# Mutating a nanobody against a lupin X8 domain-containing protein

The target is an X8 domain-containing protein from Lupinus angustifolius.

Target sequence: MGSCNSSSWCIAKYLANDTELKNNILYVCDFLDDCKLIQPGGSCFIPDTLINHASVVMNEYYAKKGRNTWNCYFSGSGLITQSDPSYGSCKYA

Starting nanobody, numbered sequentially along the chain: QVQLQESGGGLVQPGGSLRLSCAASGSISSLLWVGWYRQPPGKQREWVATIYRTGGTKYADSVKGRFAISRDNAKNTVYLQMNDLKPEDTAVYYCNAYSLDGSSWGQGTQVTVSS

Structure prediction before any mutation:
Amino acid sequence: MGSCNSSSWCIAKYLANDTELKNNILYVCDFLDDCKLIQPGGSCFIPDTLINHASVVMNEYYAKKGRNTWNCYFSGSGLITQSDPSYGSCKYA
Amino acid sequence: QVQLQESGGGLVQPGGSLRLSCAASGSISSLLWVGWYRQPPGKQREWVATIYRTGGTKYADSVKGRFAISRDNAKNTVYLQMNDLKPEDTAVYYCNAYSLDGSSWGQGTQVTVSS
């Protein structure tokens, strides 16, 4: 009963390089027209790292598109997990 | 890393208007976002408004309907039009821009709403 309304999440692979992470952020923020979660004061801004910011927005995209496996592909940089990656104030959709 | 300079602050009566400008040292069309924040006296900095690269805008509830964020890519400038100003809008206003090469803050411009 205590689980979120989602059964899986999309995060960036640990070994994704900076170029992949930057491209993922750019693509998703343009698509969503909303990246407040990773902006200063956003609930997911800290830690201020590419991998954290990319993971958050990749999951926003994944959740919005219906959580299909292909929605987490991101040119091979995405990883689907059943472990809730949320932390502190940062709640993954 | 883009450099930002705010201008347009000042003293205004309640109900008045001001337009803040955030001039960038480089092209703003490549920035993922430009946002306005404010720090009221004795309080922490709080988010006000954001404009995204796509032109989409978002506003804090406290300013919706009174403030409008816009940009002019040719002038590399983002604006915050502030209408129907209230004493609680008194703050130092900062702009913040983000690119994939890092984020930048301006130095701030003081807005004082006082009778």

All structures here, and all verdicts on whether a mutation helps, harms or preserves binding, come from computation rather than measurement.

## Round 1: L32->A/T54->R

The nanobody's L32, in CDR1, rests against target I25 and L26, while T54, in CDR2, packs on target D30 and hydrogen-bonds to D33. With both mutated, the design is more likely to bind, by the model, and becomes the best design so far.

A32 only grazes the target's L26 and C29. R54 hydrogen-bonds to the target backbone at D30 and F31, and holds D33 through its own backbone. Nearby, binder K58 gains a salt bridge to D34, and Y98 and L100 settle against I25 and L26. Arginine plausibly suits this acidic patch, though the smaller residue at 32 may also help.

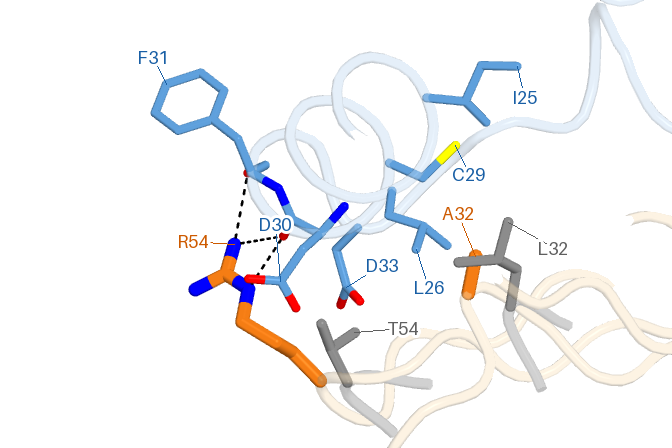
T54->R and L32->A near target I25, L26, D30 and D33, with old side chains gray, new ones orange and target residues blue. In every panel, a dashed line is a polar contact in that particular model; only those that persist from model to model count as bonds in the text.

## Round 2: S30->D/K58->H

Binder S30, in CDR1, has no consistent contact, whereas K58, in CDR2, forms the salt bridge to target D34. The model makes this variant less likely to bind than the best design so far.

The new aspartate also stays clear of the target. H58 packs on D34 and hydrogen-bonds to the D33 backbone, but the salt bridge is gone. Both mutations make the binder more negative, which may be unwelcome opposite an acidic surface.

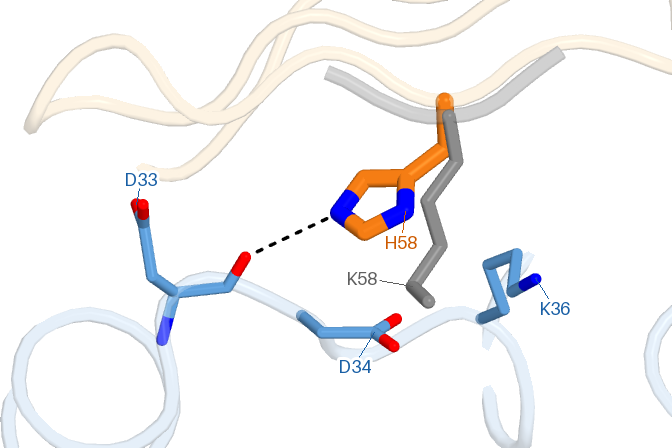
K58->H beside target D33, D34 and K36.

## Round 3: A32->P/N96->D

Both old residues make only glancing contact, A32 with target L26 and C29, and N96, in CDR3, with target P40. Binding becomes far less likely, by the model.

P32 packs on L26, and D96 still just reaches P40. Although binder D101 gains a salt bridge to K22, W33 shifts from target C35 and I38 toward P40, and W105 loses P40. Proline may distort CDR1, or the new charge may disturb the surroundings of P40.

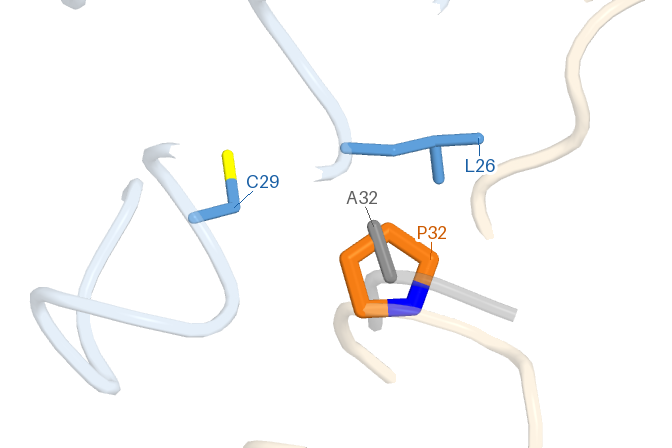
A32->P next to target L26 and C29.

## Round 4: G56->R/D101->R

G56, in CDR2, makes a backbone hydrogen bond to target D33, and D101, in CDR3, brushes target K22. The double mutant is predicted to be less likely to bind.

R56 packs on D33 without that hydrogen bond, binder K58 stops packing on D34, and R101 remains at the fringe of K22. Neither arginine finds a salt bridge, so positive charge apparently needs the right placement to be useful.

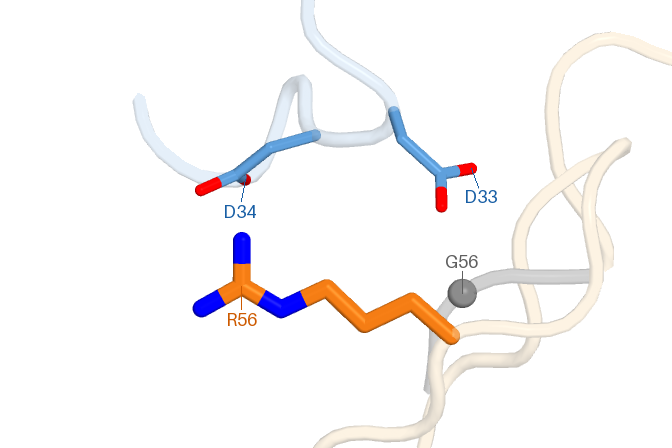
G56->R alongside target D33 and D34.

## Round 5: Y52->L/R54->I

Y52, in CDR2, lies against target D33, D34, C35 and Q39, hydrogen-bonding to Q39 and to the backbone of C35 and K36. R54 bonds to the target backbone at D30 and F31. Replacing both leaves the nanobody much less likely to bind, by the model.

L52 touches only D33, I54 only D30, and binder K58 loses its salt bridge. Aliphatic side chains cannot supply the hydrogen bonds this polar stretch was receiving, which probably explains the drop.

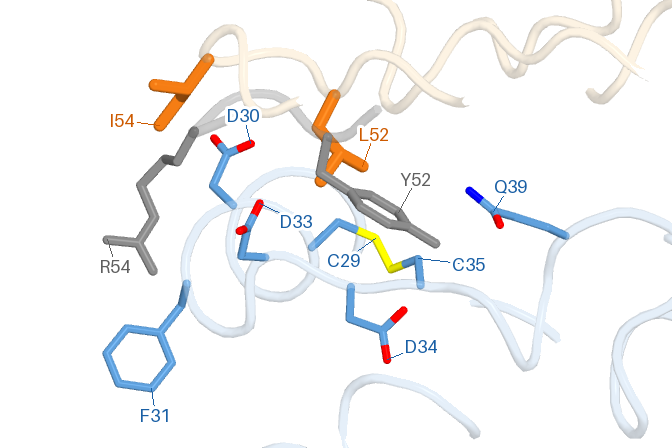
Y52->L and R54->I among target D30, F31, D33, D34, C35 and Q39.

## Round 6: Y52->D/Y98->E

This pair replaces Y52, with its network from target D33 to Q39, and Y98 of CDR3, which packs on target I25. By the model, binding is far less likely.

No reliable pose emerges, so new contacts cannot be read. The earlier structure suggests two problems: one carboxylate would face the target's D33 and D34, and the other a hydrophobic helix surface.

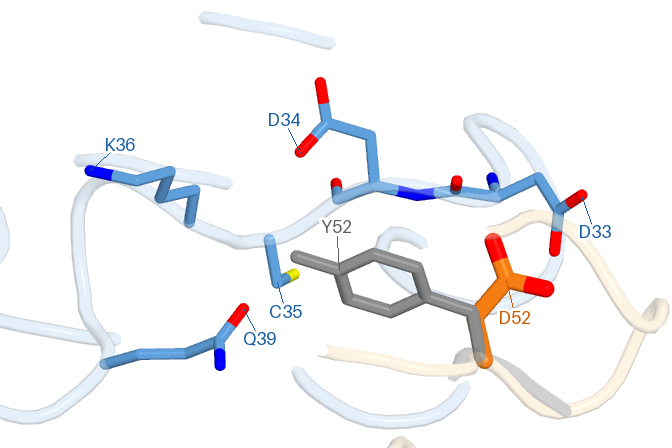
Y52->D, with the variant laid onto the earlier design's pose, near target D33, D34, C35, K36 and Q39.

## Round 7: G56->D/L100->G

G56 has its backbone bond to target D33. L100, in CDR3, packs on target K22 and L26 and bonds to K22 through its backbone. The resulting nanobody is less likely to bind, according to the model.

D56 sits against D33, bringing like charges together, and G100 makes no lasting contact. Repulsion and lost packing could each contribute.

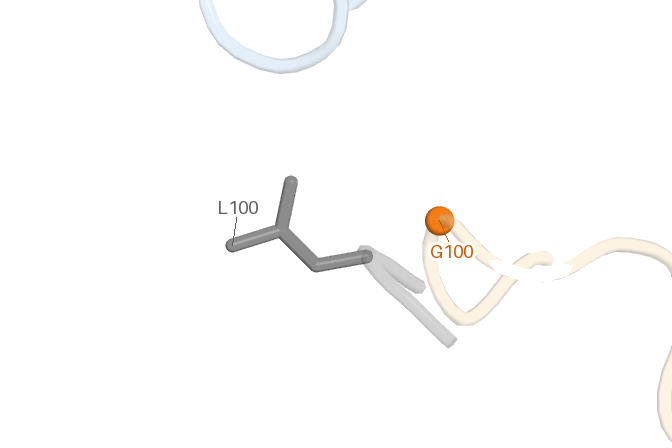
L100->G, with the old binder laid onto the new pose and no target residue close enough to draw.

## Round 8: Y52->D/L100->F

Y52 again gives up its place against target D33 to Q39, this time together with L100, the neighbor of target K22 and L26. The predicted chance of binding falls steeply.

The model cannot place this nanobody with confidence. Y52->D is shared with round 6, which makes it the likelier cause and leaves phenylalanine at 100 hard to judge.

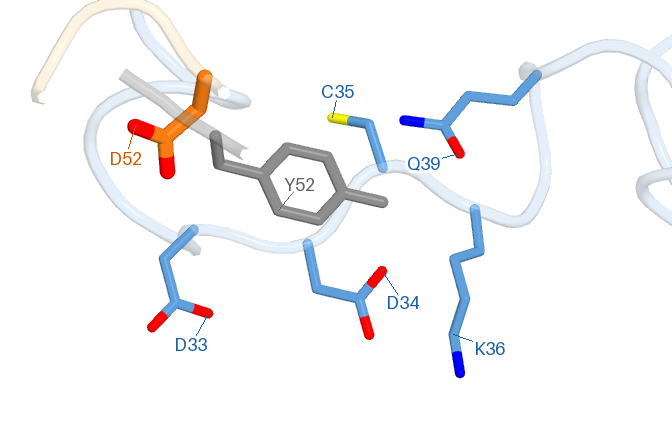
Y52->D with target D33, D34, C35, K36 and Q39.

## Round 9: K58->G/Y98->I

K58 pairs with target D34, and Y98 leans on target I25. The model rates the variant far less likely to bind.

G58 no longer holds the target, and I98 only skims L26. Binder T50 adds packing on Q39, but two separate footholds have been reduced at once, probably because the new residues lack the reach.

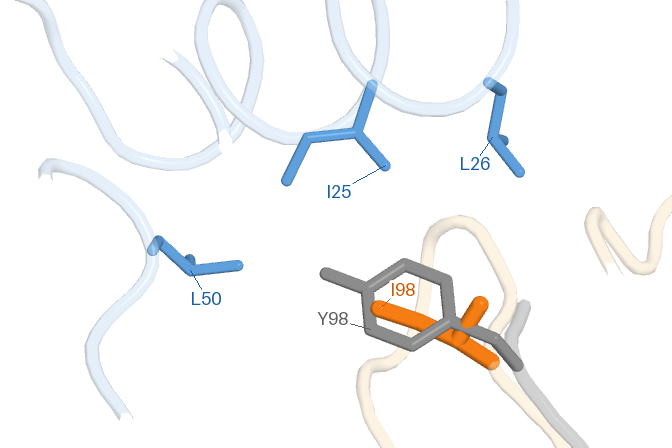
Y98->I facing target I25, L26 and L50.

## Round 10: L31->F/Y98->F

L31, in CDR1, has no regular partner on the target, while Y98 packs on I25. With phenylalanine at both positions, the nanobody is more likely to bind, by the model, and this is now the best design so far.

Binder F31 lightly touches target L26, and F98 spreads across I25, L26 and L50. Dropping the hydroxyl probably lets the ring sit more fully in this hydrophobic patch, although a contribution from position 31 cannot be excluded.

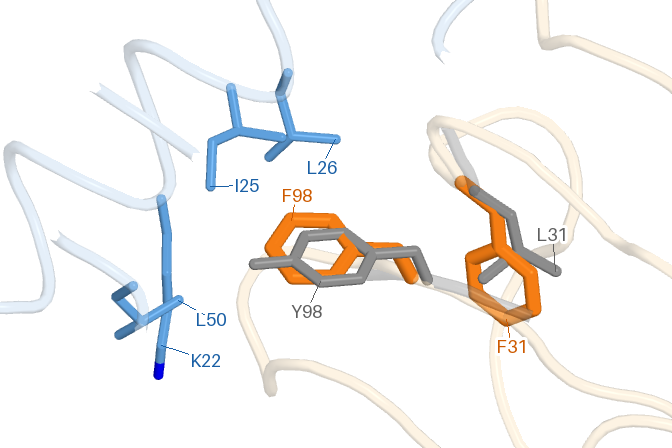
Y98->F and L31->F around target K22, I25, L26 and L50.

## Round 11: Y52->P/L100->F

In the best design so far, Y52 adds a hydrogen bond to target D34 to its earlier network, and L100 touches target K22, N23 and L26. Mutating the two makes binding much less likely in the prediction.

P52 has no stable contact, F100 keeps only L26, and binder W33 loses C29. A new salt bridge from R54 to target D30 does not compensate. Losing the tyrosine's ring and hydrogen bonds is again the probable main cost.

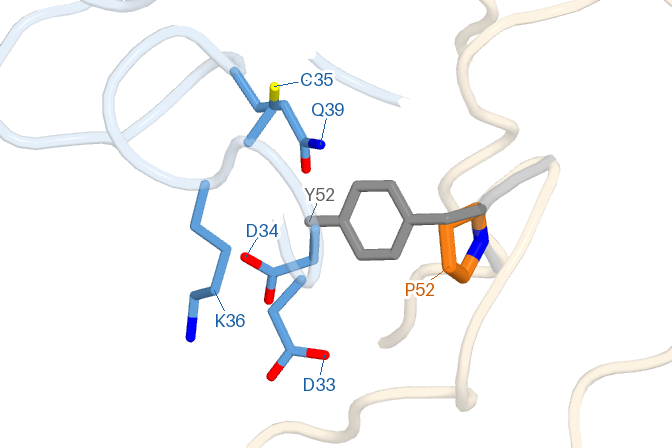
Y52->P opposite target D33, D34, C35, K36 and Q39.

## Round 12: K58->N/F98->W

K58 is salt-bridged to target D34, and F98 covers target I25, L26 and L50. This variant is about as likely to bind, by the model, and the round 10 design is kept.

N58 hydrogen-bonds to D34, while W98 packs on K22, I25 and L26 but leaves L50. Binder Y52 loses its bond to D34 and its packing on Q39, where T50 now packs. A neutral polar partner for D34 and a larger ring both seem tolerable, unless a gain from one hides a loss from the other.

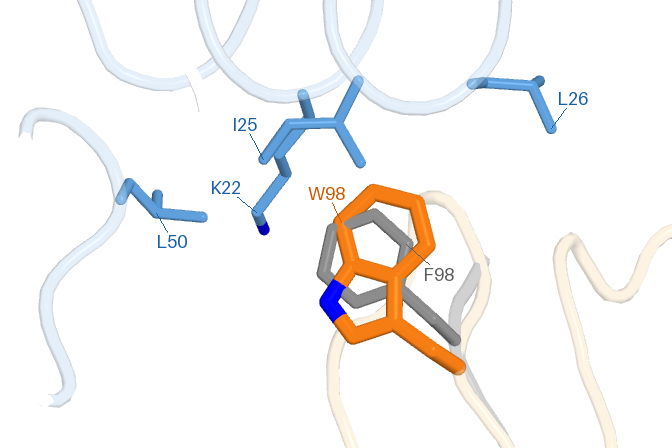
F98->W against target K22, I25, L26 and L50.

## Round 13: R54->N/N96->A

R54 packs on target D30 and bonds to its backbone, while N96 sits at the edge of target P40. The model finds the mutant far less likely to bind.

There is no trustworthy pose to inspect. Asparagine lacks arginine's reach and charge, and N96 may help shape the base of CDR3, but both explanations are conjecture.

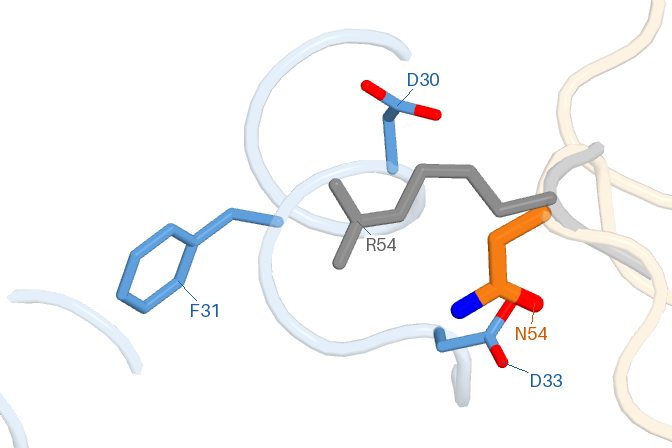
R54->N, with the variant laid onto the earlier design's pose, beside target D30, F31 and D33.

## Round 14: N96->R/G102->F

These CDR3 residues hardly meet the target, N96 grazing P40 and G102 grazing K22. Binding is far less likely after the change, by the model.

Again the pose is uncertain, and such faint original contacts do not explain the loss. The two bulky side chains may crowd the interface or reshape the loop.

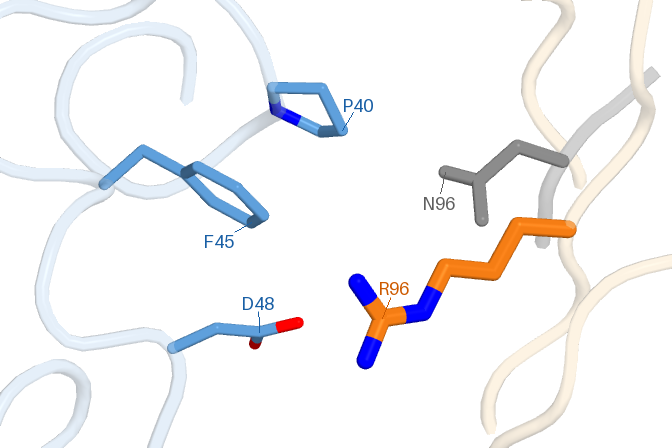
N96->R near target P40, F45 and D48.

## Round 15: T50->Y/R54->S

T50, in CDR2, hydrogen-bonds to target Q39, and R54 lies on target D30. The pair yields a nanobody that is less likely to bind, by the model.

Y50 keeps a bond to Q39 and packs on both it and K36. S54 bonds to D33 but leaves D30, where binder R53 now packs, and Y52 loses its bond to D34. Giving up the arginine, or crowding Y52, may outweigh the extra packing.

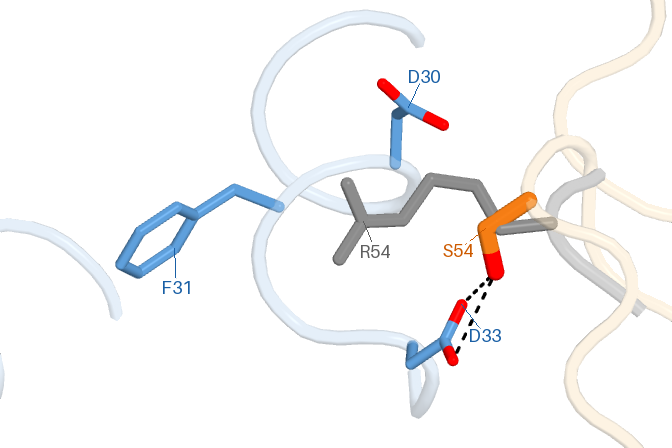
R54->S near target D30, F31 and D33.

## Round 16: G56->S/L100->Q

G56 now only brushes target D33, while L100 packs on target K22, N23 and L26, with a backbone bond to K22. The model judges the variant more likely to bind, making it the best design so far.

S56 stays in light contact with D33, Q100 keeps only L26, and binder R53 gains packing on D30. These contacts do not readily explain the gain. Serine may steady the CDR2 turn, or glutamine may suit a partly exposed position.

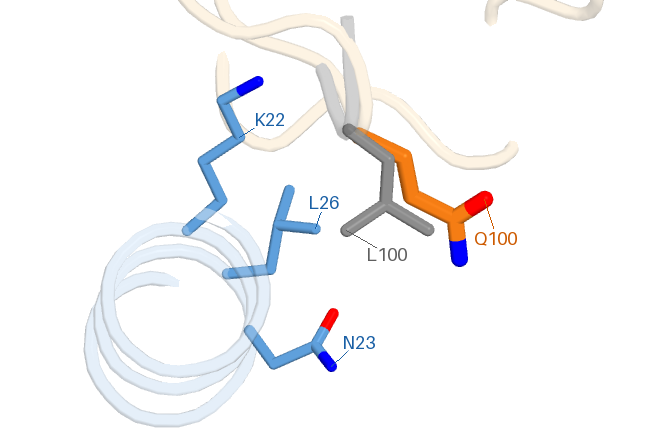
L100->Q beside target K22, N23 and L26.

## The final design

The round 16 design is the best overall, carrying L31->F/L32->A/T54->R/G56->S/Y98->F/L100->Q. By the model it is far more likely to bind than the starting nanobody, and its interface is predicted with confidence.

Final sequence: QVQLQESGGGLVQPGGSLRLSCAASGSISSFAWVGWYRQPPGKQREWVATIYRRGSTKYADSVKGRFAISRDNAKNTVYLQMNDLKPEDTAVYYCNAFSQDGSSWGQGTQVTVSS

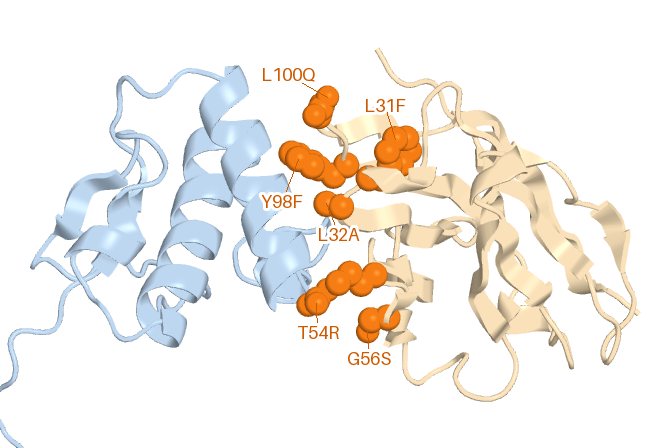
The final complex, with the target pale blue, the binder pale orange and side chains that differ from the start as orange spheres.

## What this target wants from a binder

Mutations always came in pairs, so preferences at single positions are inferred. The predictions most clearly favor tyrosine at binder position 52, with its ring against target D33 to C35 and hydrogen bonds to Q39 and the loop backbone. Every variant lacking it fares far worse.

For the neighboring acidic residues, they favor well-placed positive or polar partners: binder R53 and R54 on target D30, and lysine, or perhaps asparagine, at 58 for D34. The hydrophobic patch of target I25, L26 and L50 is best served by an aromatic ring at 98, either phenylalanine or possibly tryptophan. Alanine at 32 and glutamine at 100 fit beside L26, and a small neutral residue suits 56.

The unchanged supports are binder W33 on target C29, C35, I38 and Q39, T50 on Q39, W47 on K36, and Y37 and W105 on P40.

The predictions disfavor carboxylates facing the target's aspartates or hydrophobic patch, shorter replacements for R54, arginine at 56, proline at 32, and glycine at 58 or 100. They also favor keeping N96, since every variant that replaces it fares far worse despite its faint contact.